# Design review: a nanobody against a Bacteroidales recombinase family protein

The target is a recombinase family protein from Bacteroidales, possibly a single domain of it: MKGAIYSRVSTEQQDYSKQTNELKDYAKRNGIEVVYVFEEKESGFNNNRPEFEKLRKLTKQDIDIILVWEISRISRRAIYLQQQVQEFTDKGICIYAKKDGFSYHK

The starting binder is a nanobody (VHH), numbered sequentially rather than by an antibody scheme: EVQLVESGGGLVQAGESLRLSCAASGSLLDALPVGWYRQPPGKQREGVAAILGDDRPFYAESVKGRFAISKANAKNTVYLQMNSLRPEDTAVYYCKVLLDGVDYWGQGTQVTVSS

Predicted complex (target, then binder):
């Protein structure tokens, strides 16, 4: 199973390395090969996020699962969050939100 | 800016059903991400079911096929239909709404499933 990590913090000094390290540990424990790591300092209300756009270009041939700390790392804007989660799950890509203890899948 | 009140919890026997309600006030639930979470005794809160603004719900594997989340926008209410209840479903159930990037939680309703 191939995975991508997406870690996002606000432009404030947040430490996305902790998110990334926690998600790498989860992936290791669960037999997930991390093939991409995207780290971004950007507001969850901002739709112009270069690292997130790289993640959006991935397909089911590239990855099976996206790992995030919580679902709001995808977006803090409700409409965009809905759209992005549907886009990934419609491609057959699962999203696991570790803090939420919840998987979004088709 | 939104207040959430859960109801419908109680004590039931294994195999029975319950329907939880989450009534919202202060804001319309229309198009907002909503979900149900539960905190079993001595454990961390975990996600149960979610609707992210359309009618396609998402479920935890442990409840898939037994629970159904729905949203009635005309009543500004989210429901969780819980069928074939098991003792391991015992928890305080919370609804959550994501509004303008902020999580709003209800106070919770206790569900206890006895064998």
């Amino acid at each position: 199973m191939k995975g991508a990590i997406y870690s996002r913090v606000s432009t404030e000094q947040q430490d996305y390395s902790k998110q990334t390290n926690e998600l790498k540990d989860y992936a290791k424990r669960n037999g997930i090969e991390v093939v991409y790591v995207f780290e971004e300092k950007e507001s969850g209300f901002n739709n112009n996020r270069p690292e997130f756009e790289k993640l959006r270009k991935l397909t089911k041939q590239d990855i099976d699962i996206i790992l995030v700390w919580e679902i709001s790392r995808i977006s803090r804007r409700a409409i965009y969050l809905q759209q992005q989660v549907q886009e990934f799950t419609d491609k057959g890509i699962c999203i696991y939100a570790k803090k939420d203890g919840f998987s979004y899948h088709k | 800016e939104v207040q959430l009140v859960e109801s419908g919890g109680g004590l039931v026997q294994a195999g029975e059903s319950l329907r939880l309600s989450c009534a919202a006030s202060g804001s319309l639930l229309d198009a907002l991400p909503v979900g149900w979470y539960r905190q079993p005794p001595g454990k961390q809160r975990e996600g149960v079911a979610a609707i992210l603004g359309d009618d396609r719900p998402f479920y935890a594997e442990s409840v898939k096929g037994r629970f159904a989340i729905s949203k009635a926008n005309a009543k500004n209410t989210v429901y969780l239909q819980m069928n074939s209840l098991r003792p391991e479903d015992t928890a305080v159930y919370y609804c959550k709404v994501l509004l303008d990037g902020v999580d709003y939680w209800g106070q919770g309703t206790q569900v206890t499933v006895s064998s």

The site on the target combines a helix bearing A78, L81, Q82, V85 and T89 with strand residues F102 and Y104, bordered by loops carrying R76, D100 and H105. The starting binder meets it mainly through CDR2. Structures and outcomes alike are computed, not measured, and reflect a model's assessment of the interface.

## CDR2 and the neighbouring loops

Trial 1 makes L32I in CDR1 and A50F in CDR2 of the starting design, the first parent. L32 grazes target A78, and A50 rests on target F102. The pair is predicted to weaken binding sharply. The variant cannot be placed reliably; crowding at position 50 is plausible, but neither substitution is isolated.

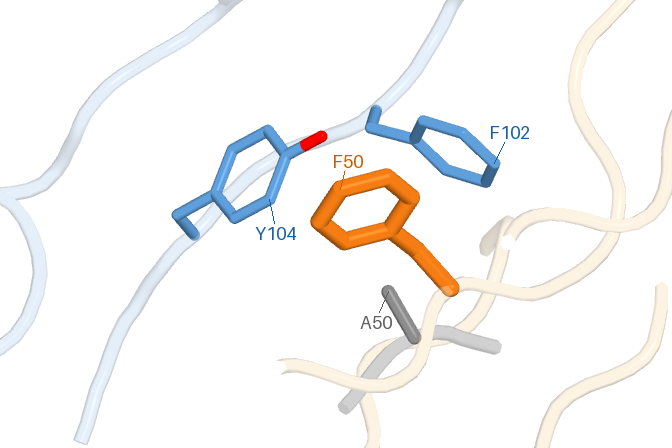
A50F beside target F102 and Y104, with the old side chain gray, the new one orange and target residues blue. Throughout, dashed lines are the polar contacts of just the one model drawn; the description keeps to bonds found in a majority of the models.

Trial 2 combines G53I in CDR2 with L98I in CDR3, where the old residues lightly touch target Q82 and L81, respectively. It ranks worse. I53 meets target A78 and I79, but binder P33 leaves A78 and binder R56 loses its salt bridge to target D90. Added bulk may displace existing contacts.

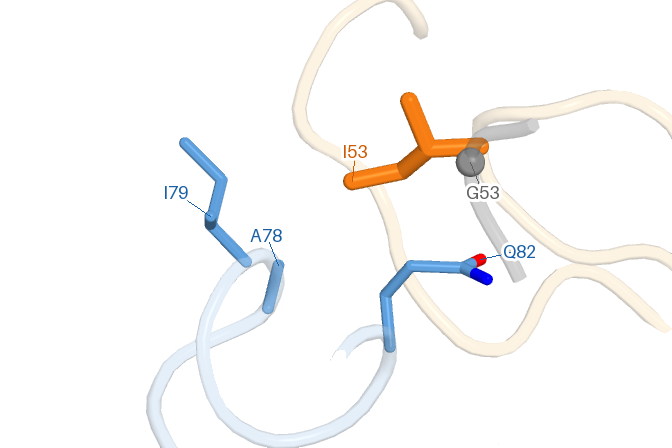
G53I with target A78, I79 and Q82.

Trial 3 pairs A50R, over target F102, with G101A in CDR3, where the glycine skims target R76. Predicted affinity is lower. Both new side chains contact those same partners, but binder F58 loses target F102. As in trial 1, a large residue at 50 may fit poorly, though the second substitution clouds the inference.

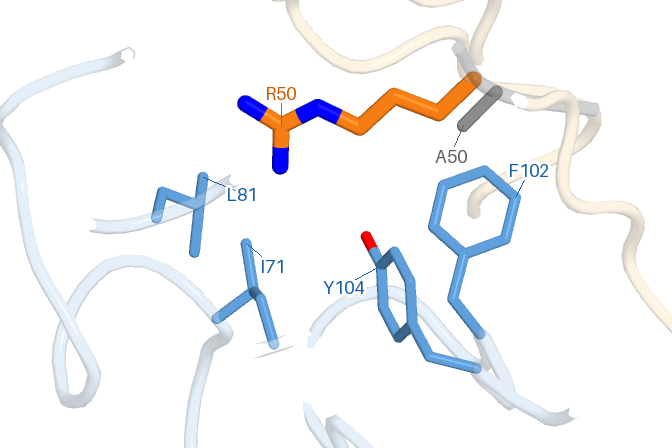
A50R among target I71, L81, F102 and Y104.

Trial 4 makes L98E alone, replacing a leucine that just reaches target L81. This is predicted to diminish binding. E98 forms a salt bridge with target R76, while binder F58 loses target H105. The ion pair may not repay the cost of stripping water from a carboxylate.

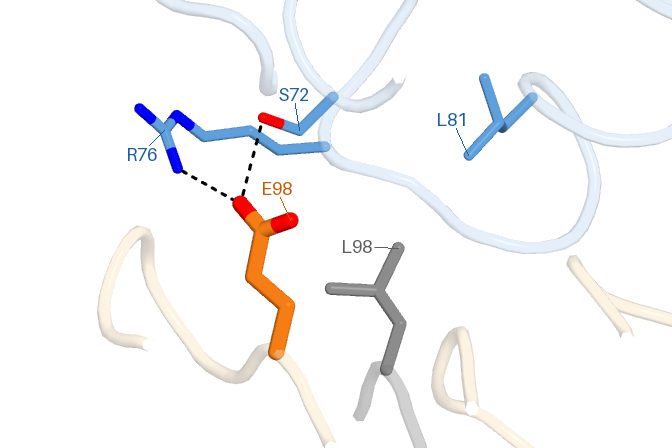
L98E with target S72, R76 and L81.

Trial 5 introduces L52R in CDR2, where leucine lies against target Q82, V85 and Y104. The variant ranks far worse, and no dependable pose emerges. A long, charged side chain probably suits this largely nonpolar patch poorly.

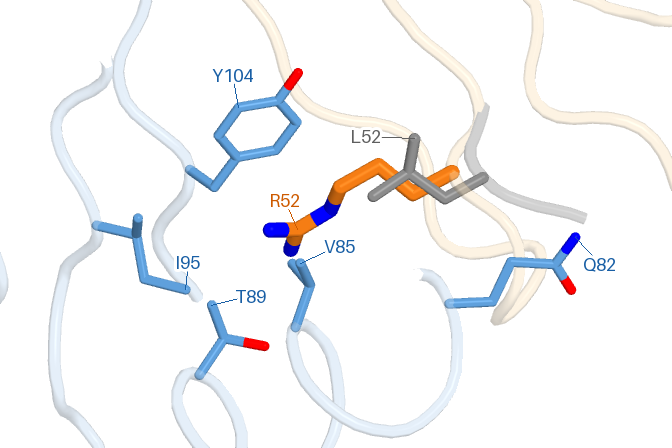
L52R, laid onto the parent's pose, with target Q82, V85 and Y104.

Trial 6 makes R56Y in CDR2 and V102Y in CDR3. R56 hydrogen-bonds to target T89 and pairs with target D90, while V102 grazes target R76. Predicted affinity is essentially unchanged, and the parent stays. Y56 keeps the T89 bond and leans on target Q86, perhaps offsetting the lost salt bridge; binder Y102 finds no lasting contact.

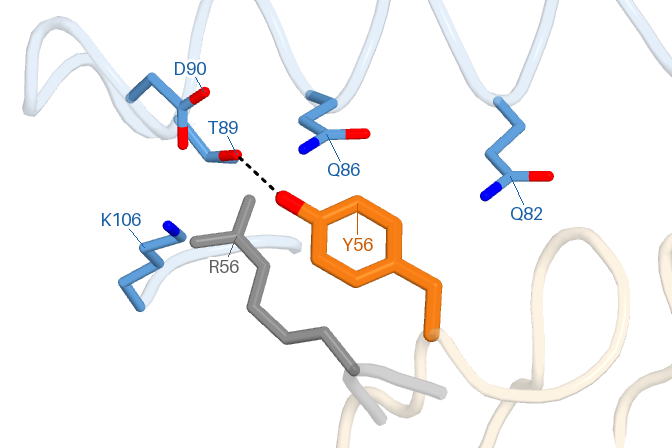
R56Y with target Q86, T89 and D90.

## CDR3 and CDR1

Trial 7 makes D100T in the binder's CDR3, where the aspartate only brushes target F45 and R76. The substitution is predicted to strengthen binding and is carried forward. T100 merely skims target E70 and S72, but binder Y37 gains a hydrogen bond to target D100. Removing a negative charge near target E70 may help, although the direct contacts explain little.

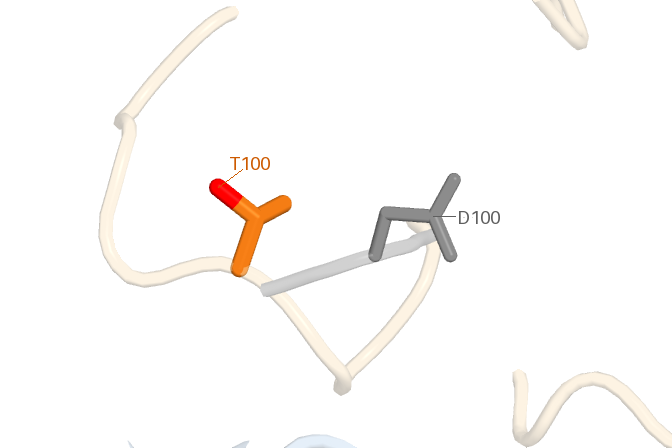
D100T, with the old binder laid onto the new pose and no target residue near enough to draw.

Trial 8 makes P33Q in CDR1, where proline now sits against target A78 and L81. It ranks better and becomes the parent. The pose shifts: Q33 hydrogen-bonds to target Y104, binder L32 settles onto target R76, A78 and L81, and the backbone bond between binder G47 and target D100 is lost. Both the new amide and release from proline's rigid backbone may contribute.

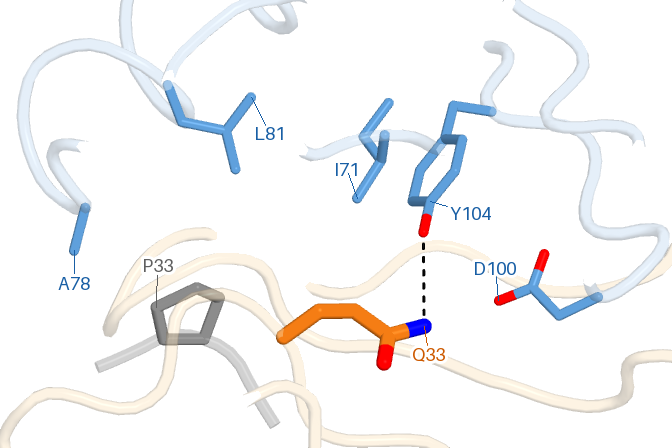
P33Q with target A78, L81 and Y104.

Trial 9 combines L32W with K96S in CDR3. L32 contacts target R76, R77, A78 and L81, and K96 forms a salt bridge with target D100. Predicted affinity is much lower, with no trustworthy placement of the binder. An oversized indole, the missing charge or both could be responsible.

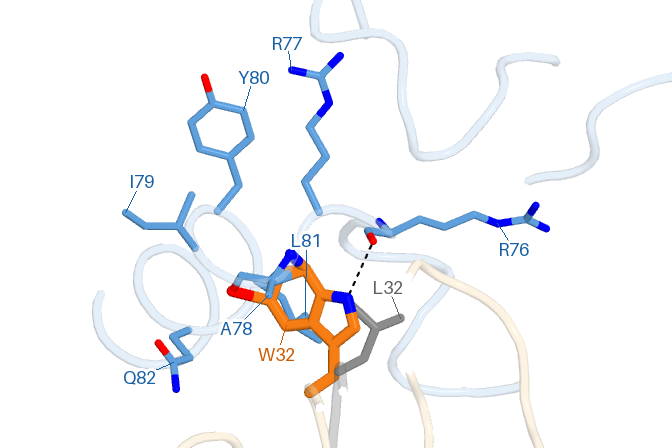
L32W with target R76, R77, A78 and L81.

## The target helix and strand

Trial 10 makes L52F, at a leucine now touching target I71, Q82, V85 and Y104. It is predicted to weaken binding. F52 keeps those partners and adds target L81, yet binder Y37 loses target F102 and binder K64 loses its bond to the backbone of target K106. The ring may nudge the framework out of position.

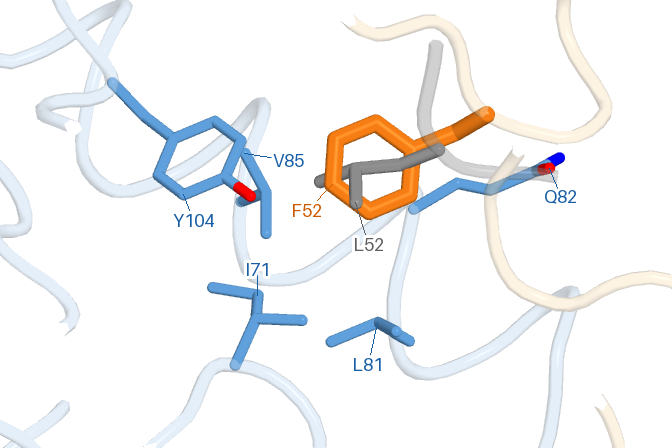
L52F among target I71, L81, Q82, V85 and Y104.

Trial 11 puts L52Y into the same patch and adds Y59W, at a CDR2 tyrosine that scarcely reaches target H105. The pair ranks far worse. Its pose is too uncertain to interpret, but the result fits a preference for leucine over aromatic rings at 52, without clearing Y59W.

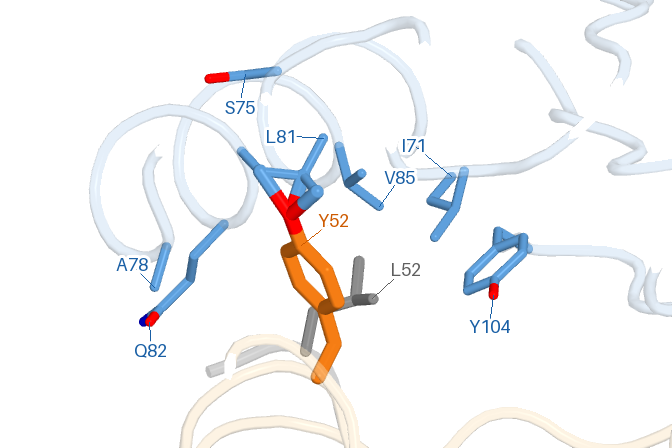
L52Y with target I71, Q82, V85 and Y104.

Trial 12 makes R56L and F58Y in CDR2. R56 pairs with target D90, and F58 spans target V85, F102, Y104 and H105. Together they are predicted to boost binding, and both enter the parent. L56 lies along target Q82 and Q86, while Y58 retains the ring's contacts and adds a hydrogen bond to target T89. Leucine against the glutamines' methylene groups may be worth more than the salt bridge, but this trial cannot divide the credit.

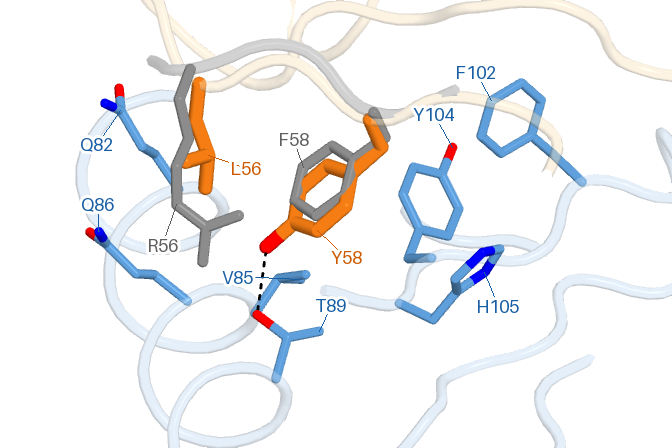
F58Y and R56L with target Q82, V85, Q86, T89 and F102.

Trial 13 combines Q33W and L52F. Q33 hydrogen-bonds to target Y104, and L52 rests on target V85 and Y104. Predicted affinity is far lower. W33 reaches target I71 but gives up the hydrogen bond, and binder Y37 again loses target F102 as F52 spreads across the helix. The drop exceeds that of trial 10, suggesting an added cost from Q33W, although the parents differ.

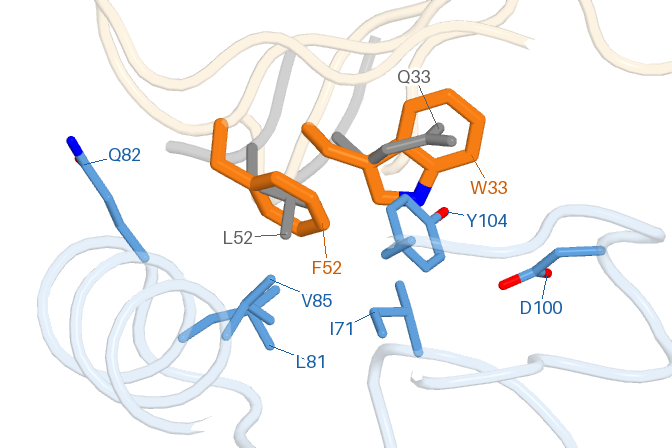
L52F and Q33W with target I71, L81, V85 and Y104.

## Loop contacts across the site

Trial 14 makes L32G, removing a side chain that lies on target R76, R77 and A78. It is predicted to diminish binding. G32 only grazes target A78 and L81, and binder Y37 loses its bond to target D100 and its contact with target F102. Leucine probably helps seat CDR1, whereas glycine offers little surface and more flexibility.

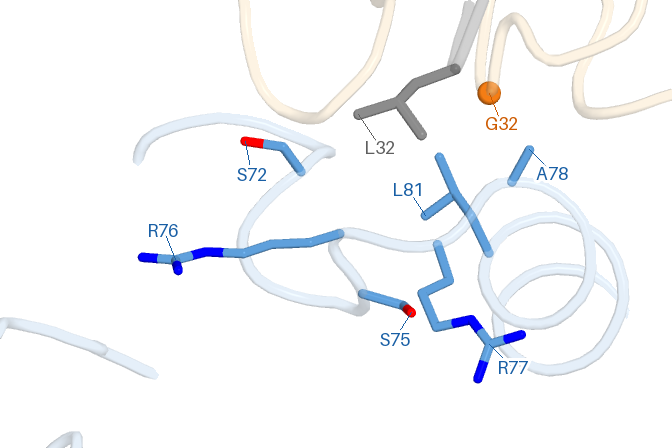
L32G with target R76, R77, A78 and L81.

Trial 15 makes T100S, at a binder threonine with no persistent target contact. The ranking hardly moves, and T100 stays. Serine is equally unengaged, which fits the idea that trial 7 owes more to removing aspartate than to adding threonine.

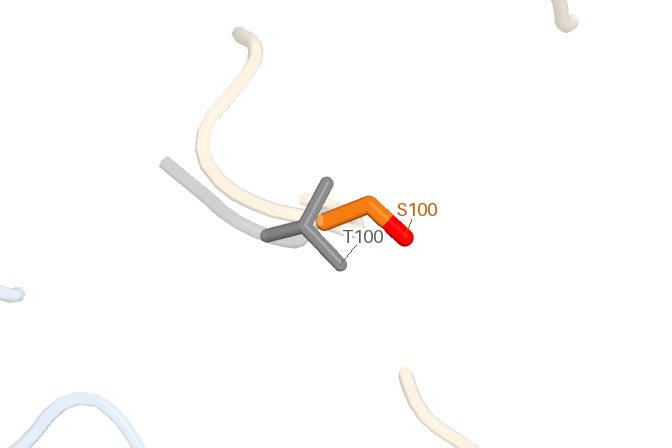
T100S, with no target residue close enough to show.

Trial 16 makes D55S in CDR2, where aspartate hydrogen-bonds to target Q82. Predicted affinity is about the same, so the parent is retained. S55 only brushes Q82, suggesting that the bond adds little over contact with water.

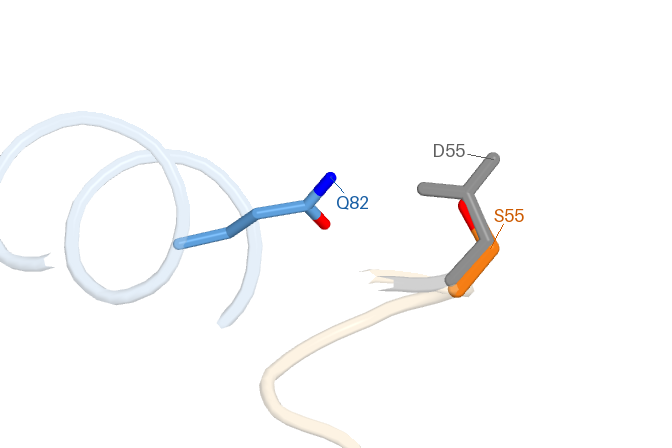
D55S beside target Q82.

Trial 17 makes Y58F, removing the hydroxyl that bonds to target T89. It ranks about level with the parent, which keeps Y58. F58 still covers target V85, T89, F102, Y104 and H105. The ring thus appears to matter more than the hydroxyl, pointing to R56L as the main contributor in trial 12.

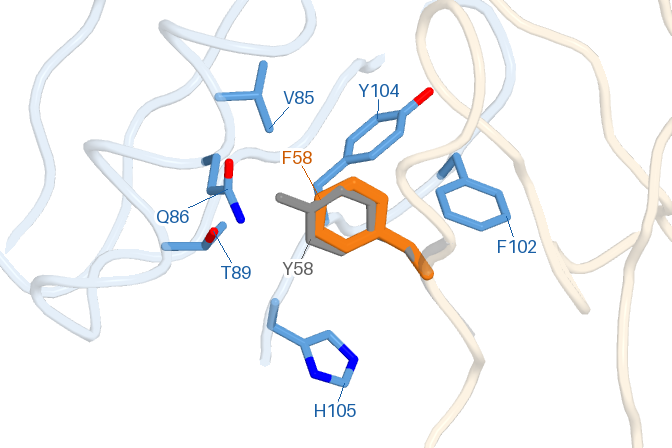
Y58F with target V85, T89, F102, Y104 and H105.

Trial 18 pairs L32M with L56F. L32 contacts target R76, R77 and A78, and L56 contacts target Q82 and Q86. The variant ranks worse. M32 trades target R77 for S72 and L81, and F56 keeps both glutamines, but binder D55 and Y58 lose their hydrogen bonds. Each bond seems dispensable alone, so these contacts do not clearly explain the loss.

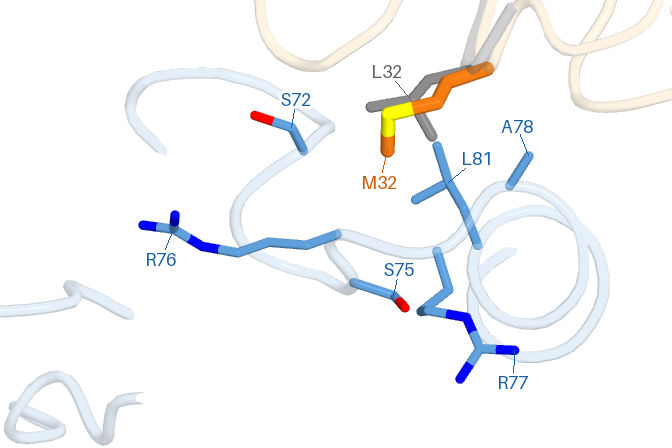
L32M with target S72, R76, A78 and L81.

## The whole interface

The best design comes from trial 12 and carries P33Q, R56L, F58Y and D100T: EVQLVESGGGLVQAGESLRLSCAASGSLLDALQVGWYRQPPGKQREGVAAILGDDLPYYAESVKGRFAISKANAKNTVYLQMNSLRPEDTAVYYCKVLLTGVDYWGQGTQVTVSS

It ranks far better than the start, and its interface is modelled with confidence.

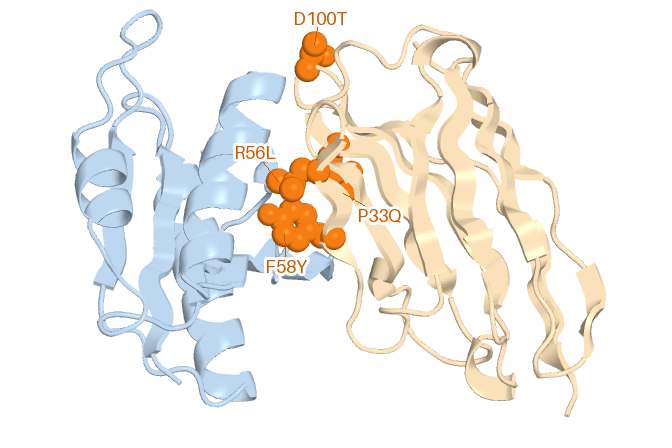
The final complex, with the target pale blue, the binder pale orange and side chains that differ from the start as orange spheres.

The predictions favor moderately sized nonpolar side chains on the binder: L32 against target R76, R77 and A78, L52 against target V85 and Y104, and L56 along target Q82 and Q86. Binder position 58 takes either phenylalanine or tyrosine to span helix and strand, and alanine appears sufficient at 50, over target F102.

The favored polar contacts join binder Q33 to target Y104, and binder Y37 and K96 to target D100. Binder D103 also pairs with target K99, though no trial tests that bridge. Binder position 100 does better with a small neutral residue than with aspartate, while 55 tolerates serine.

The predictions argue against arginine or aromatic rings at binder position 52, glycine at 32 and glutamate at 98. Less certainly, because the evidence comes from paired substitutions, they also disfavor bulky residues at 50 and tryptophan at 32 or 33. On this surface, they favor side chains that fit without disturbing their neighbours over larger ones that simply touch more.